Nanobody variants against a Pasteurella atlantica DUF6572 domain-containing protein

Target sequence: MNKNNIVIDFIATNAKTKRTILVILYDLEFDGKNEYLIFLQDKLNSYLHIIETKEIQKYYENTKNNRGYEIRIVFKYMPNEECIKFLDLVKDFLKNEDIEFSYEVFS

Starting nanobody (VHH), numbered sequentially along the chain: EVQLVESGGGQVETGGSLRLSCQASGSISTINAMAWFRQRPGKEREFVATIDYVSGSTTYGSSVKGRFTISRDNAKSTVYLQMNSLKPEDTAVYYCYALLTSGSSWGQGTQVTVSS

Folding the sequences together gives this model.
């Protein structure tokens, strides 16, 4: 298994803030099943775990001098109302942990 | 806002080479990293390669490492993907991606077809 692909879809450095950006590319379309939110929560928890354990430093050298972290979700499909409410709770939680959080839908 | 235009796709035989280009325009000073993704028939979009504009570091997906090279021409605001030793499994629509200070941008994609 390639270590570069085990948890993080995409990683970069915010040139202005010097925060490390961890990106979730979320391609699932809501199909009425609970797995949609469960998979998203699992990806978020995996990113938080890598941040907390500093495993990210293993293959992204800039994290040793970063000013913090931000997590971005890029949705392929517009998230539904339940997901948006979940994302709002995540944003509030991460704010208390000094982790910036945002999401967008690509077209 | 940033616009991305891919070019260089086409048809090539197994073992051949192609070079993809992605030219960025608009608020290009907001670009933090550029990447290539691809979507193979019937598959989800997958990571191919990235170049971090801050560090200059490059990273590759395991299926293309050693065969593909991402590079950058800052003067032309263009990122390239040199694809060597192409295989039928590399047949896909290739998308350019820009990670911005806030948000991101995707190109429309360019088709690469590798024939046996």
């Amino acid at each position: 298994m390639n270590k570069n692909n085990i948890v993080i879809d995409f990683i970069a450095t915010n040139a202005k803030t010097k925060r490390t950006i961890l990106v979730i590319l979320y391609d699932l379309e809501f199909d009425g099943k609970n797995e949609y939110l469960i998979f998203l929560q699992d990806k978020l928890n995996s990113y938080l775990h890598i941040i907390e354990t500093k495993e990210i430093q293993k293959y992204y050298e800039n994290t040793k001098n970063n000013r913090g972290y931000e997590i971005r979700i890029v949705f392929k499909y517009m998230p539904n109302e339940e997901c948006i409410k979940f994302l709002d709770l995540v944003k509030d939680f991460l704010k208390n942990e000094d982790i910036e959080f945002s999401y967008e839908v690509f077209s | 806002e940033v616009q991305l235009v891919e070019s260089g796709g086409g048809q090539v035989e197994t073992g051949g080479s192609l070079r993809l280009s992605c030219q960025a325009s608009g608020s290009i000073s907001t670009i933090n990293a550029m990447a290539w993704f691809r979507q193979r028939p019937g598959k989800e979009r997958e990571f191919v390669a990235t170049i971090d504009y801050v560090s200059g570091s490059t990273t590759y997906g395991s299926s293309v490492k050693g065969r593909f090279t991402i590079s950058r021409d800052n003067a032309k605001s263009t990122v390239y993907l040199q694809m060597n030793s192409l295989k039928p499994e590399d047949t896909a629509v290739y998308y350019c991606y820009a990670l911005l200070t806030s948000g991101s941008s995707w190109g429309q994609g360019t088709q690469v077809t590798v024939s046996s």

All structures and binding changes described here were computed predictions, and none was measured.

1. The M34I, G103D variant was predicted to bind tighter than the starting design. Binder position 34, in CDR1, made no steady contact with the target as either Met or Ile. In CDR3, Asp103 kept the backbone hydrogen bond that Gly103 had made to the target's Arg72. The contacts therefore did not explain the gain, and neither mutation could be credited alone. Both were carried forward in the new running best.

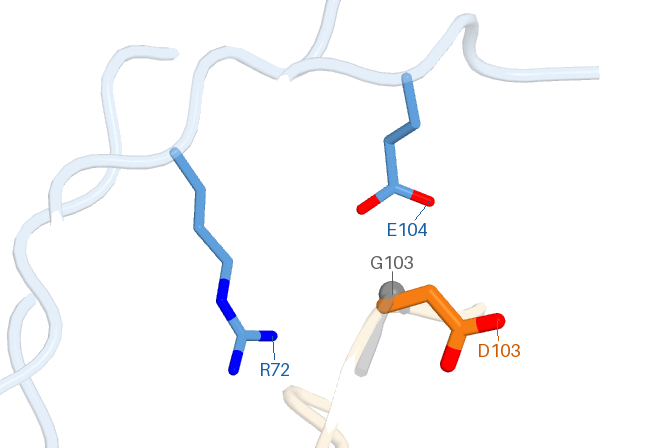
G103D near the target's Arg72 and Glu104, with the old side chain in gray, the new one in orange and target residues in blue. Here and below, any dashes link polar atoms that lie close in one sampled model; some don't hold up in repeat predictions, and the text doesn't count them.

2. T101L was a predicted regression from the running best and was dropped. Like Thr101 before it, Leu101 in CDR3 hydrogen-bonded through its backbone to the target's Asn14 and Arg72 and lay against Lys16. Elsewhere, the binder's Asp52 gained a hydrogen bond to target Thr13, while the binder's Ala33 lost contact with target Phe10. Threonine is compact and branches at the beta carbon, which favors an extended backbone, so the longer leucine may have supported this stretch of the loop less well.

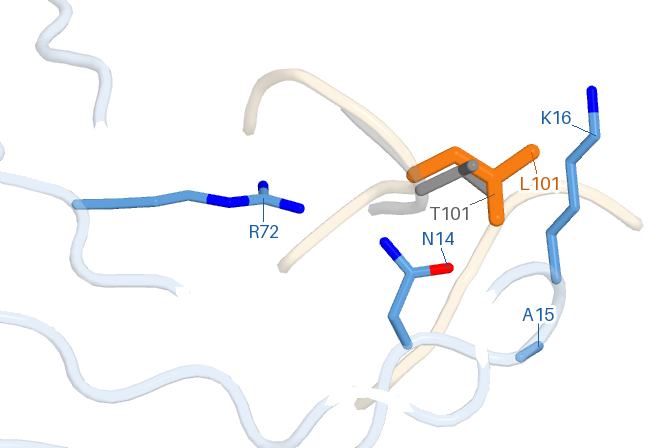
T101L with the target's Asn14, Ala15, Lys16 and Arg72.

3. The A35W variant was modelled as a far weaker binder than the running best. Ala35, at the end of CDR1, had rested its methyl group against the target's Phe10, a strand residue also touched by the binder's Phe47, Thr50, Tyr97 and Leu99. With tryptophan there, the complex had no reliable arrangement. The large indole probably filled the space that the target's ring needed, and Ala35 was retained.

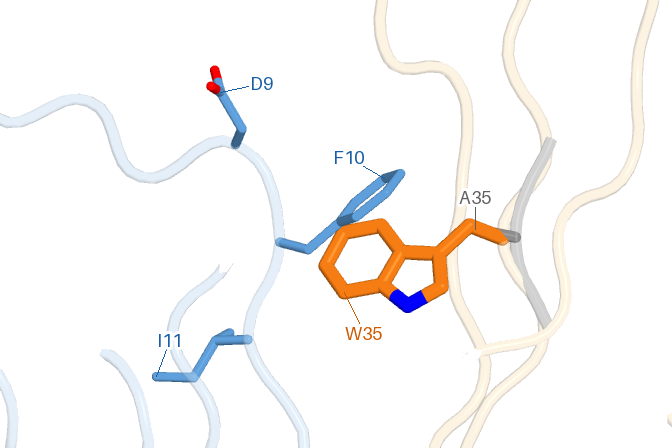
A35W with the target's Asp9, Phe10 and Ile11.

4. Against the running best, the D52F variant was predicted to bind much more weakly. Asp52 in CDR2 had only grazed the target's Ala12, Thr13 and Asn62, yet the variant could not be placed on the target with confidence. A bulky, nonpolar ring may have been a poor fit for this mostly polar spot, suggesting that even a lightly engaged residue could have little room to grow. The mutation was discarded.

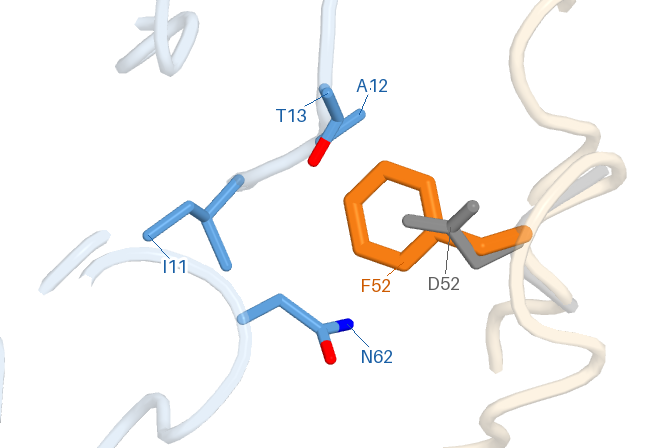
D52F near the target's Ile11, Ala12, Thr13 and Asn62, with the variant laid onto the earlier design's pose.

5. N32K with S104T was a large predicted step back from the running best. Asn32 in CDR1 had packed against the target's Thr13 and Asn14 and hydrogen-bonded to the backbone of Ala15. Ser104 in CDR3 had bonded to the target's Glu104 through both backbone and side chain. No dependable pose emerged for the variant. Lysine may have been too long for the first site, and threonine's extra methyl may have crowded the second, but the effects could not be separated. Neither was kept.

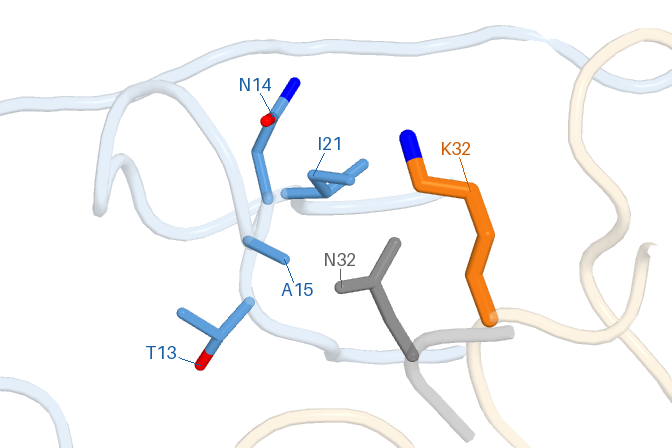
N32K with the target's Thr13, Asn14, Ala15 and Ile21.

6. The L100P, T101V, S102R, D103G variant was expected to be a weaker binder than the running best. Within this rewritten stretch of CDR3, Pro100 and Val101 kept backbone hydrogen bonds to the target's Arg72, and Arg102 only brushed that residue, as serine had. However, Val101 lacked the contacts with target Asn14 and Lys16, and the backbone bond at binder position 103 moved from Arg72 to target Glu104. The binder's Phe47 and Thr50 also left target Phe10, and its Arg45 left target Phe106, although its Asp52 gained a bond to target Thr13. Proline's restricted backbone may have reshaped the loop and shifted the binder, but no single mutation could be blamed. The set was rejected.

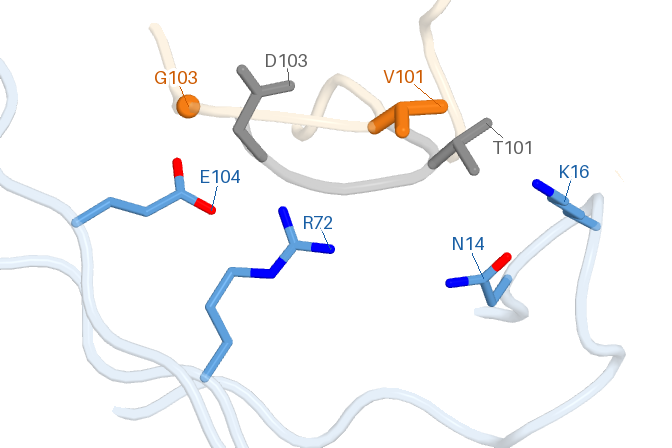
T101V and D103G with the target's Asn14, Lys16, Arg72 and Glu104.

7. The L99M, S104R variant was computed to bind far more weakly than the running best. Met99 in CDR3 touched the same target residues as leucine had: Phe10, Ile21, Val23 and Arg72. The binder's Arg104 formed a salt bridge with target Glu104 and hydrogen bonds to target Ser107 and the backbone of Val105, but serine's backbone bond to Glu104 was gone. The binder's Asp52 and Tyr97 gained bonds to target Thr13 and Glu104, respectively, while its Ala33 lost target Phe10. The close backbone pairing may have mattered more than new bonds from a long, flexible side chain, though a cost from methionine could not be excluded. Both mutations were dropped.

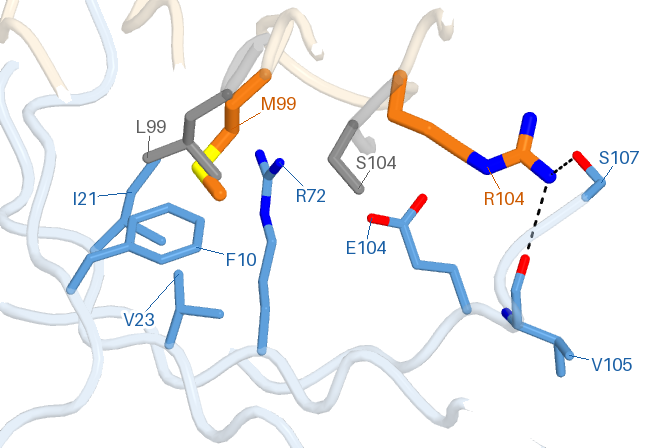
L99M and S104R with the target's Phe10, Ile21, Val23, Arg72, Glu104, Val105 and Ser107.

8. A35T, S55K, Y97L and L100Y together gave a large predicted regression from the running best. The binder's Thr35 and Leu97 still touched target Phe10, and its Tyr100 kept the backbone bond to target Arg72. In CDR2, Ser55 had hydrogen-bonded to the target's Asn62, whereas Lys55 lay against Thr13 and Asn62 and bonded to Asn66. The binder's Asp52 gained a bond to target Thr13, but its Asp103 came close to the like-charged target Glu104. That repulsion, or a poorer fit around Phe10, may have contributed. None of the mutations was carried forward.

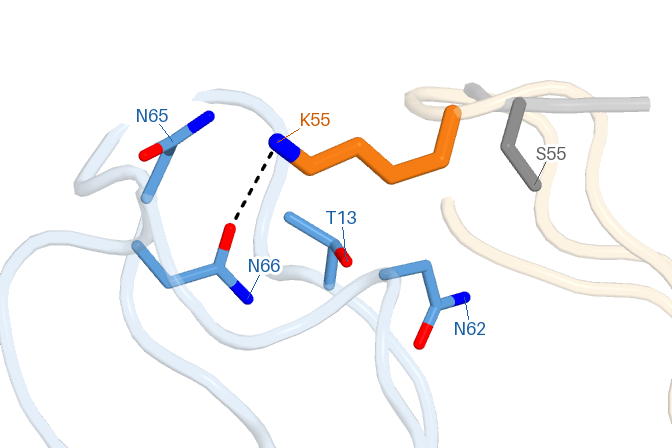
S55K with the target's Thr13, Asn62, Asn65 and Asn66.

9. The L99Y, S104I variant was predicted to be a much weaker binder than the running best, and its position on the target was uncertain. Leu99 had sat against the largely nonpolar patch formed by the target's Phe10, Ile21, Val23 and Arg72, where tyrosine may have been too large. Isoleucine at binder position 104 had no hydroxyl to offer the target's Glu104. Either change could have caused the loss, and both were set aside.

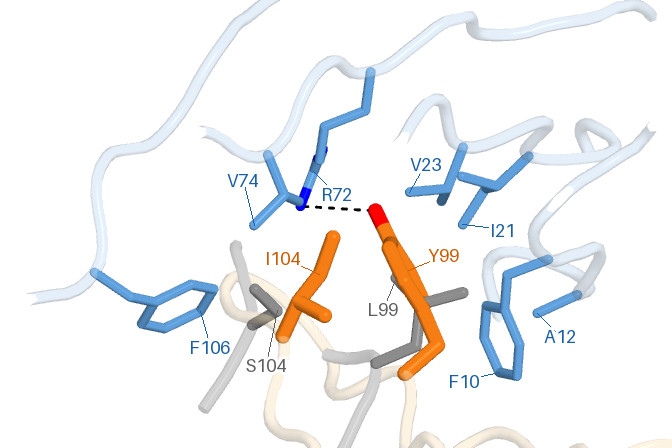
L99Y and S104I amid target residues including Phe10, Ile21, Val23, Arg72, Val74 and Phe106.

10. Compared with the running best, the V54F, L99D variant was expected to bind far more weakly. Val54 in CDR2 had packed against the target's Thr13 and Ala15, and Leu99 against the patch around target Phe10. The variant yielded no trustworthy complex. Burying a carboxylate beside target Phe10, Ile21 and Val23 would probably have been costly even with Arg72 nearby, and the larger ring at binder position 54 may have added crowding. The running best was unchanged.

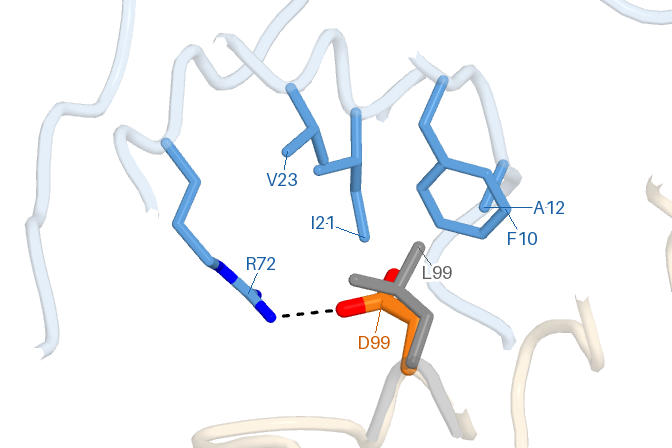
L99D with the target's Phe10, Ala12, Ile21, Val23 and Arg72.

11. S104D alone was a large predicted setback from the running best. The binder's Asp104 still touched the target's Glu104, but both kinds of hydrogen bond made by serine were lost and two negative charges now sat together. The binder's Ala33 lost target Phe10 and its Leu99 lost target Val23. New contacts from binder Glu44 and Arg45 to target Asp27, and from binder Asp52 to target Thr13, did not compensate. This variant isolated position 104 and suggested that serine's small, neutral hydroxyl suited the neighboring glutamate, so serine stayed.

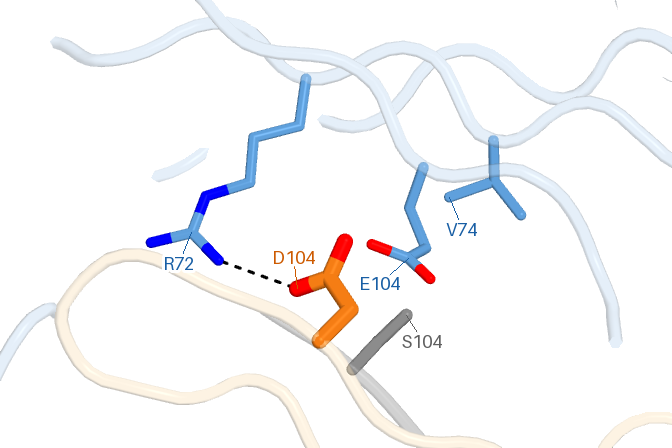
S104D with the target's Arg72, Val74 and Glu104.

12. The N32S variant was modelled as a stronger binder than the running best. The binder's Ser32 kept the packing against target Asn14 and the hydrogen bond to the backbone of Ala15. It gave up asparagine's contact with target Thr13, and the binder's Arg45 lost target Phe106. With no new contact to account for the gain, one possibility was that the shorter side chain made the same bond with less crowding. N32S joined M34I and G103D in the running best.

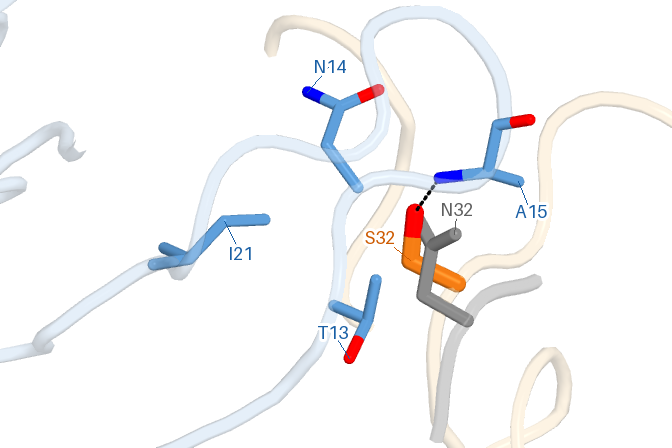
N32S with the target's Thr13, Asn14, Ala15 and Ile21.

13. The I31L, D52T, L99G, S104N variant was predicted to bind far more weakly than the running best. The binder's Ile31, in CDR1, had only skimmed target Ala15, but its Asp52 had been bonded to the backbone of target Thr13, its Leu99 had covered the patch by target Phe10, and its Ser104 had paired with target Glu104. No convincing pose remained. Altered hydrogen bonding at 52 or 104, or a CDR3 loosened by glycine, could each have been responsible. All were discarded.

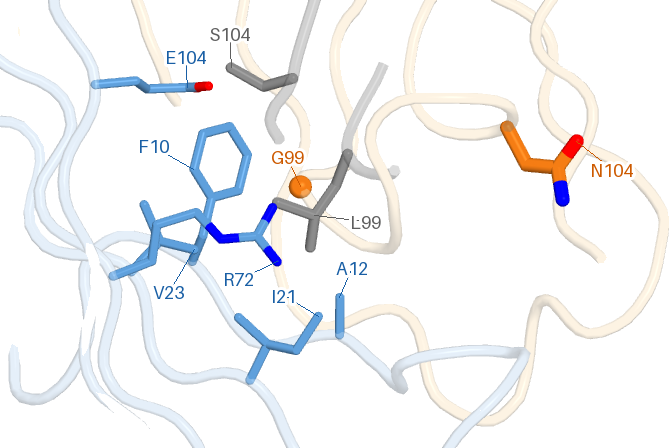
L99G and S104N with the target's Phe10, Ala12, Ile21, Val23, Arg72 and Glu104.

14. D52S, S55F, Y97E and L100Y together marked a steep predicted decline from the running best, with no credible placement on the target. In CDR2, the mutations replaced the side chains that had bonded to the target's Thr13 backbone and Asn62. In CDR3, they put a charge where Tyr97 had met target Phe10 and enlarged residue 100, whose backbone had bonded to target Arg72. Glutamate beside the nonpolar ring was a plausible cause, but it was not tested alone. The set was not kept.

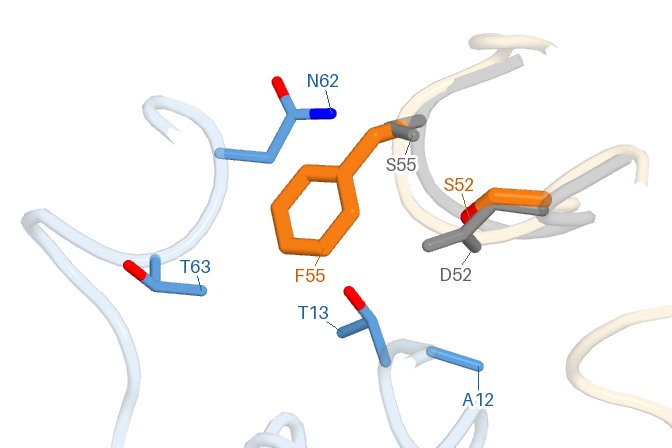
S55F and D52S near the target's Ala12, Thr13, Asn62 and Thr63, with the variant laid onto the earlier design's pose.

15. The S32V variant was computed to be a far weaker binder than the running best. The binder's Val32 still touched target Asn14 but, having no polar group on its side chain, lost the hydrogen bond to the Ala15 backbone. The binder's Thr101 also came away from target Lys16. Taken with the asparagine, serine and lysine results, this suggested that position 32 needed a short side chain able to hydrogen-bond. Ser32 was retained.

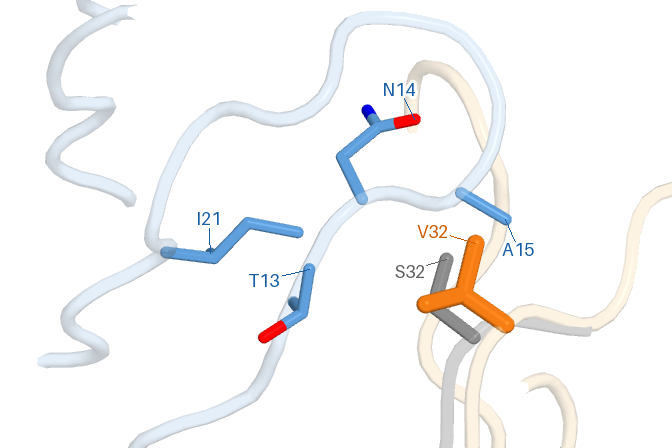
S32V with the target's Thr13, Asn14, Ala15 and Ile21.

16. The T101V variant and the running best were predicted to bind about equally. The binder's Val101 preserved the backbone bonds to target Asn14 and Arg72 and the packing against Lys16, and its Arg45 regained target Phe106. Valine has nearly the shape of threonine, so this result, alongside the loss with leucine, suggested that a compact, beta-branched side chain mattered more than the hydroxyl. The running best kept Thr101.

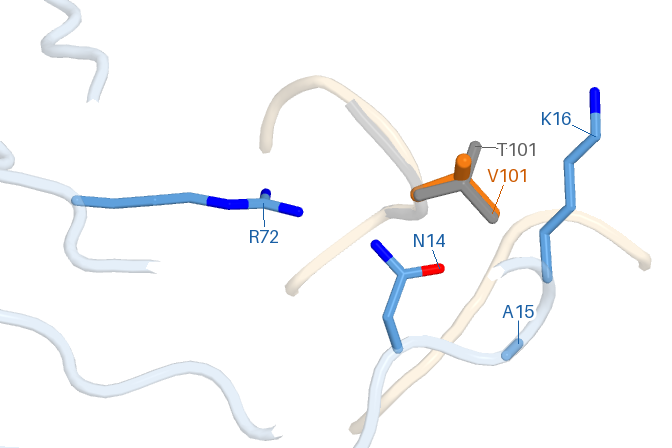
T101V with the target's Asn14, Ala15, Lys16 and Arg72.

17. Y53W, L99A, T101V and D103G together were a predicted improvement on the running best. Position 53 in CDR2 had no steady target contact as Tyr or Trp. The binder's Ala99 only grazed target Phe10, giving up leucine's packing there and on Ile21, Val23 and Arg72, and its Val54 lost target Thr13. Binder Val101 and Gly103 kept the contacts of the residues they replaced. These contacts did not explain the gain, and no one mutation could be credited, but leucine's bulk at 99 was evidently dispensable in this combination. The variant became the running best.

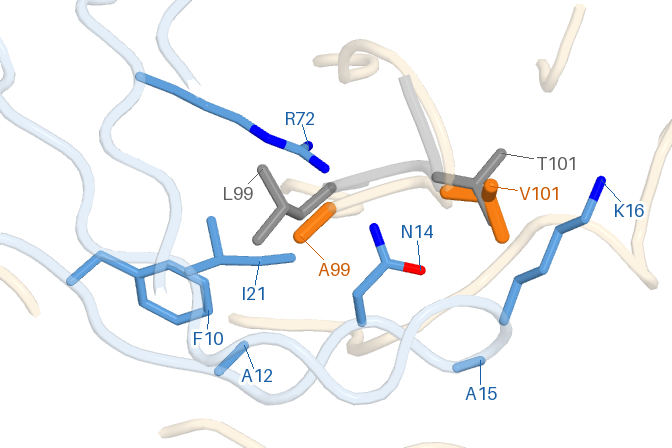
T101V and L99A with the target's Phe10, Ala12, Asn14, Ala15, Lys16, Ile21 and Arg72.

That last variant was the best overall, with a confidently modelled interface and predicted binding far better than that of the starting design. It carried N32S, M34I, Y53W, L99A and T101V, with position 103 back at its original glycine.

Final sequence: EVQLVESGGGQVETGGSLRLSCQASGSISTISAIAWFRQRPGKEREFVATIDWVSGSTTYGSSVKGRFTISRDNAKSTVYLQMNSLKPEDTAVYYCYAALVSGSSWGQGTQVTVSS

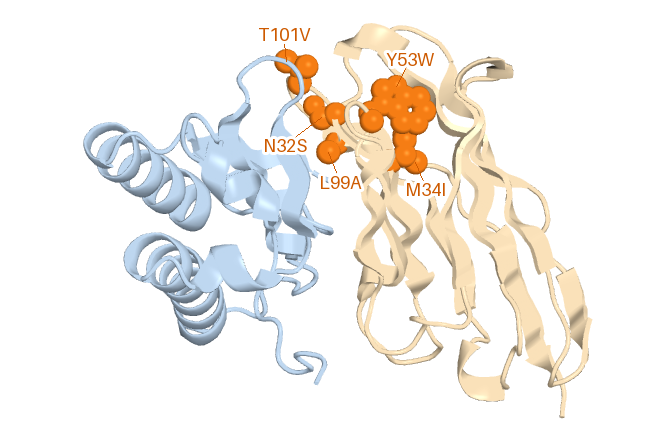
The whole final complex, with the target in pale blue, the binder in pale orange and the side chains that differ from the start as orange spheres.

The predictions favored a binder that enclosed the target's Phe10 with a small Ala35, Thr50 and the aromatic rings of Phe37, Phe47 and Tyr97. The framework extended this largely nonpolar surface, with binder Phe37 on target Leu25, binder Trp106 on target Leu25, Val74 and Phe106, and binder Arg45 on target Phe106. Beside it, CDR3 held on mainly through its backbone, with positions 100, 101 and 103 bonded to target Arg72, position 101 to target Asn14, and position 104 to target Glu104. The preferred binder side chains were serine at 104 for target Glu104, serine at 32 for the backbone of target Ala15, threonine or valine at 101, and leucine or, in the final combination, alanine at 99.

The clearest things to avoid in the binder, each predicted to weaken binding as a single mutation, were a large aromatic ring at 35 or 52, nonpolar valine at 32, the longer leucine at 101 and a negative charge at 104. Every variant that replaced Ser104 or Tyr97, or put a charged or aromatic residue at 99, also fared much worse, although most carried other mutations too. Overall, the predictions favored compact side chains that left room for the target's Phe10 and preserved the backbone hydrogen bonds.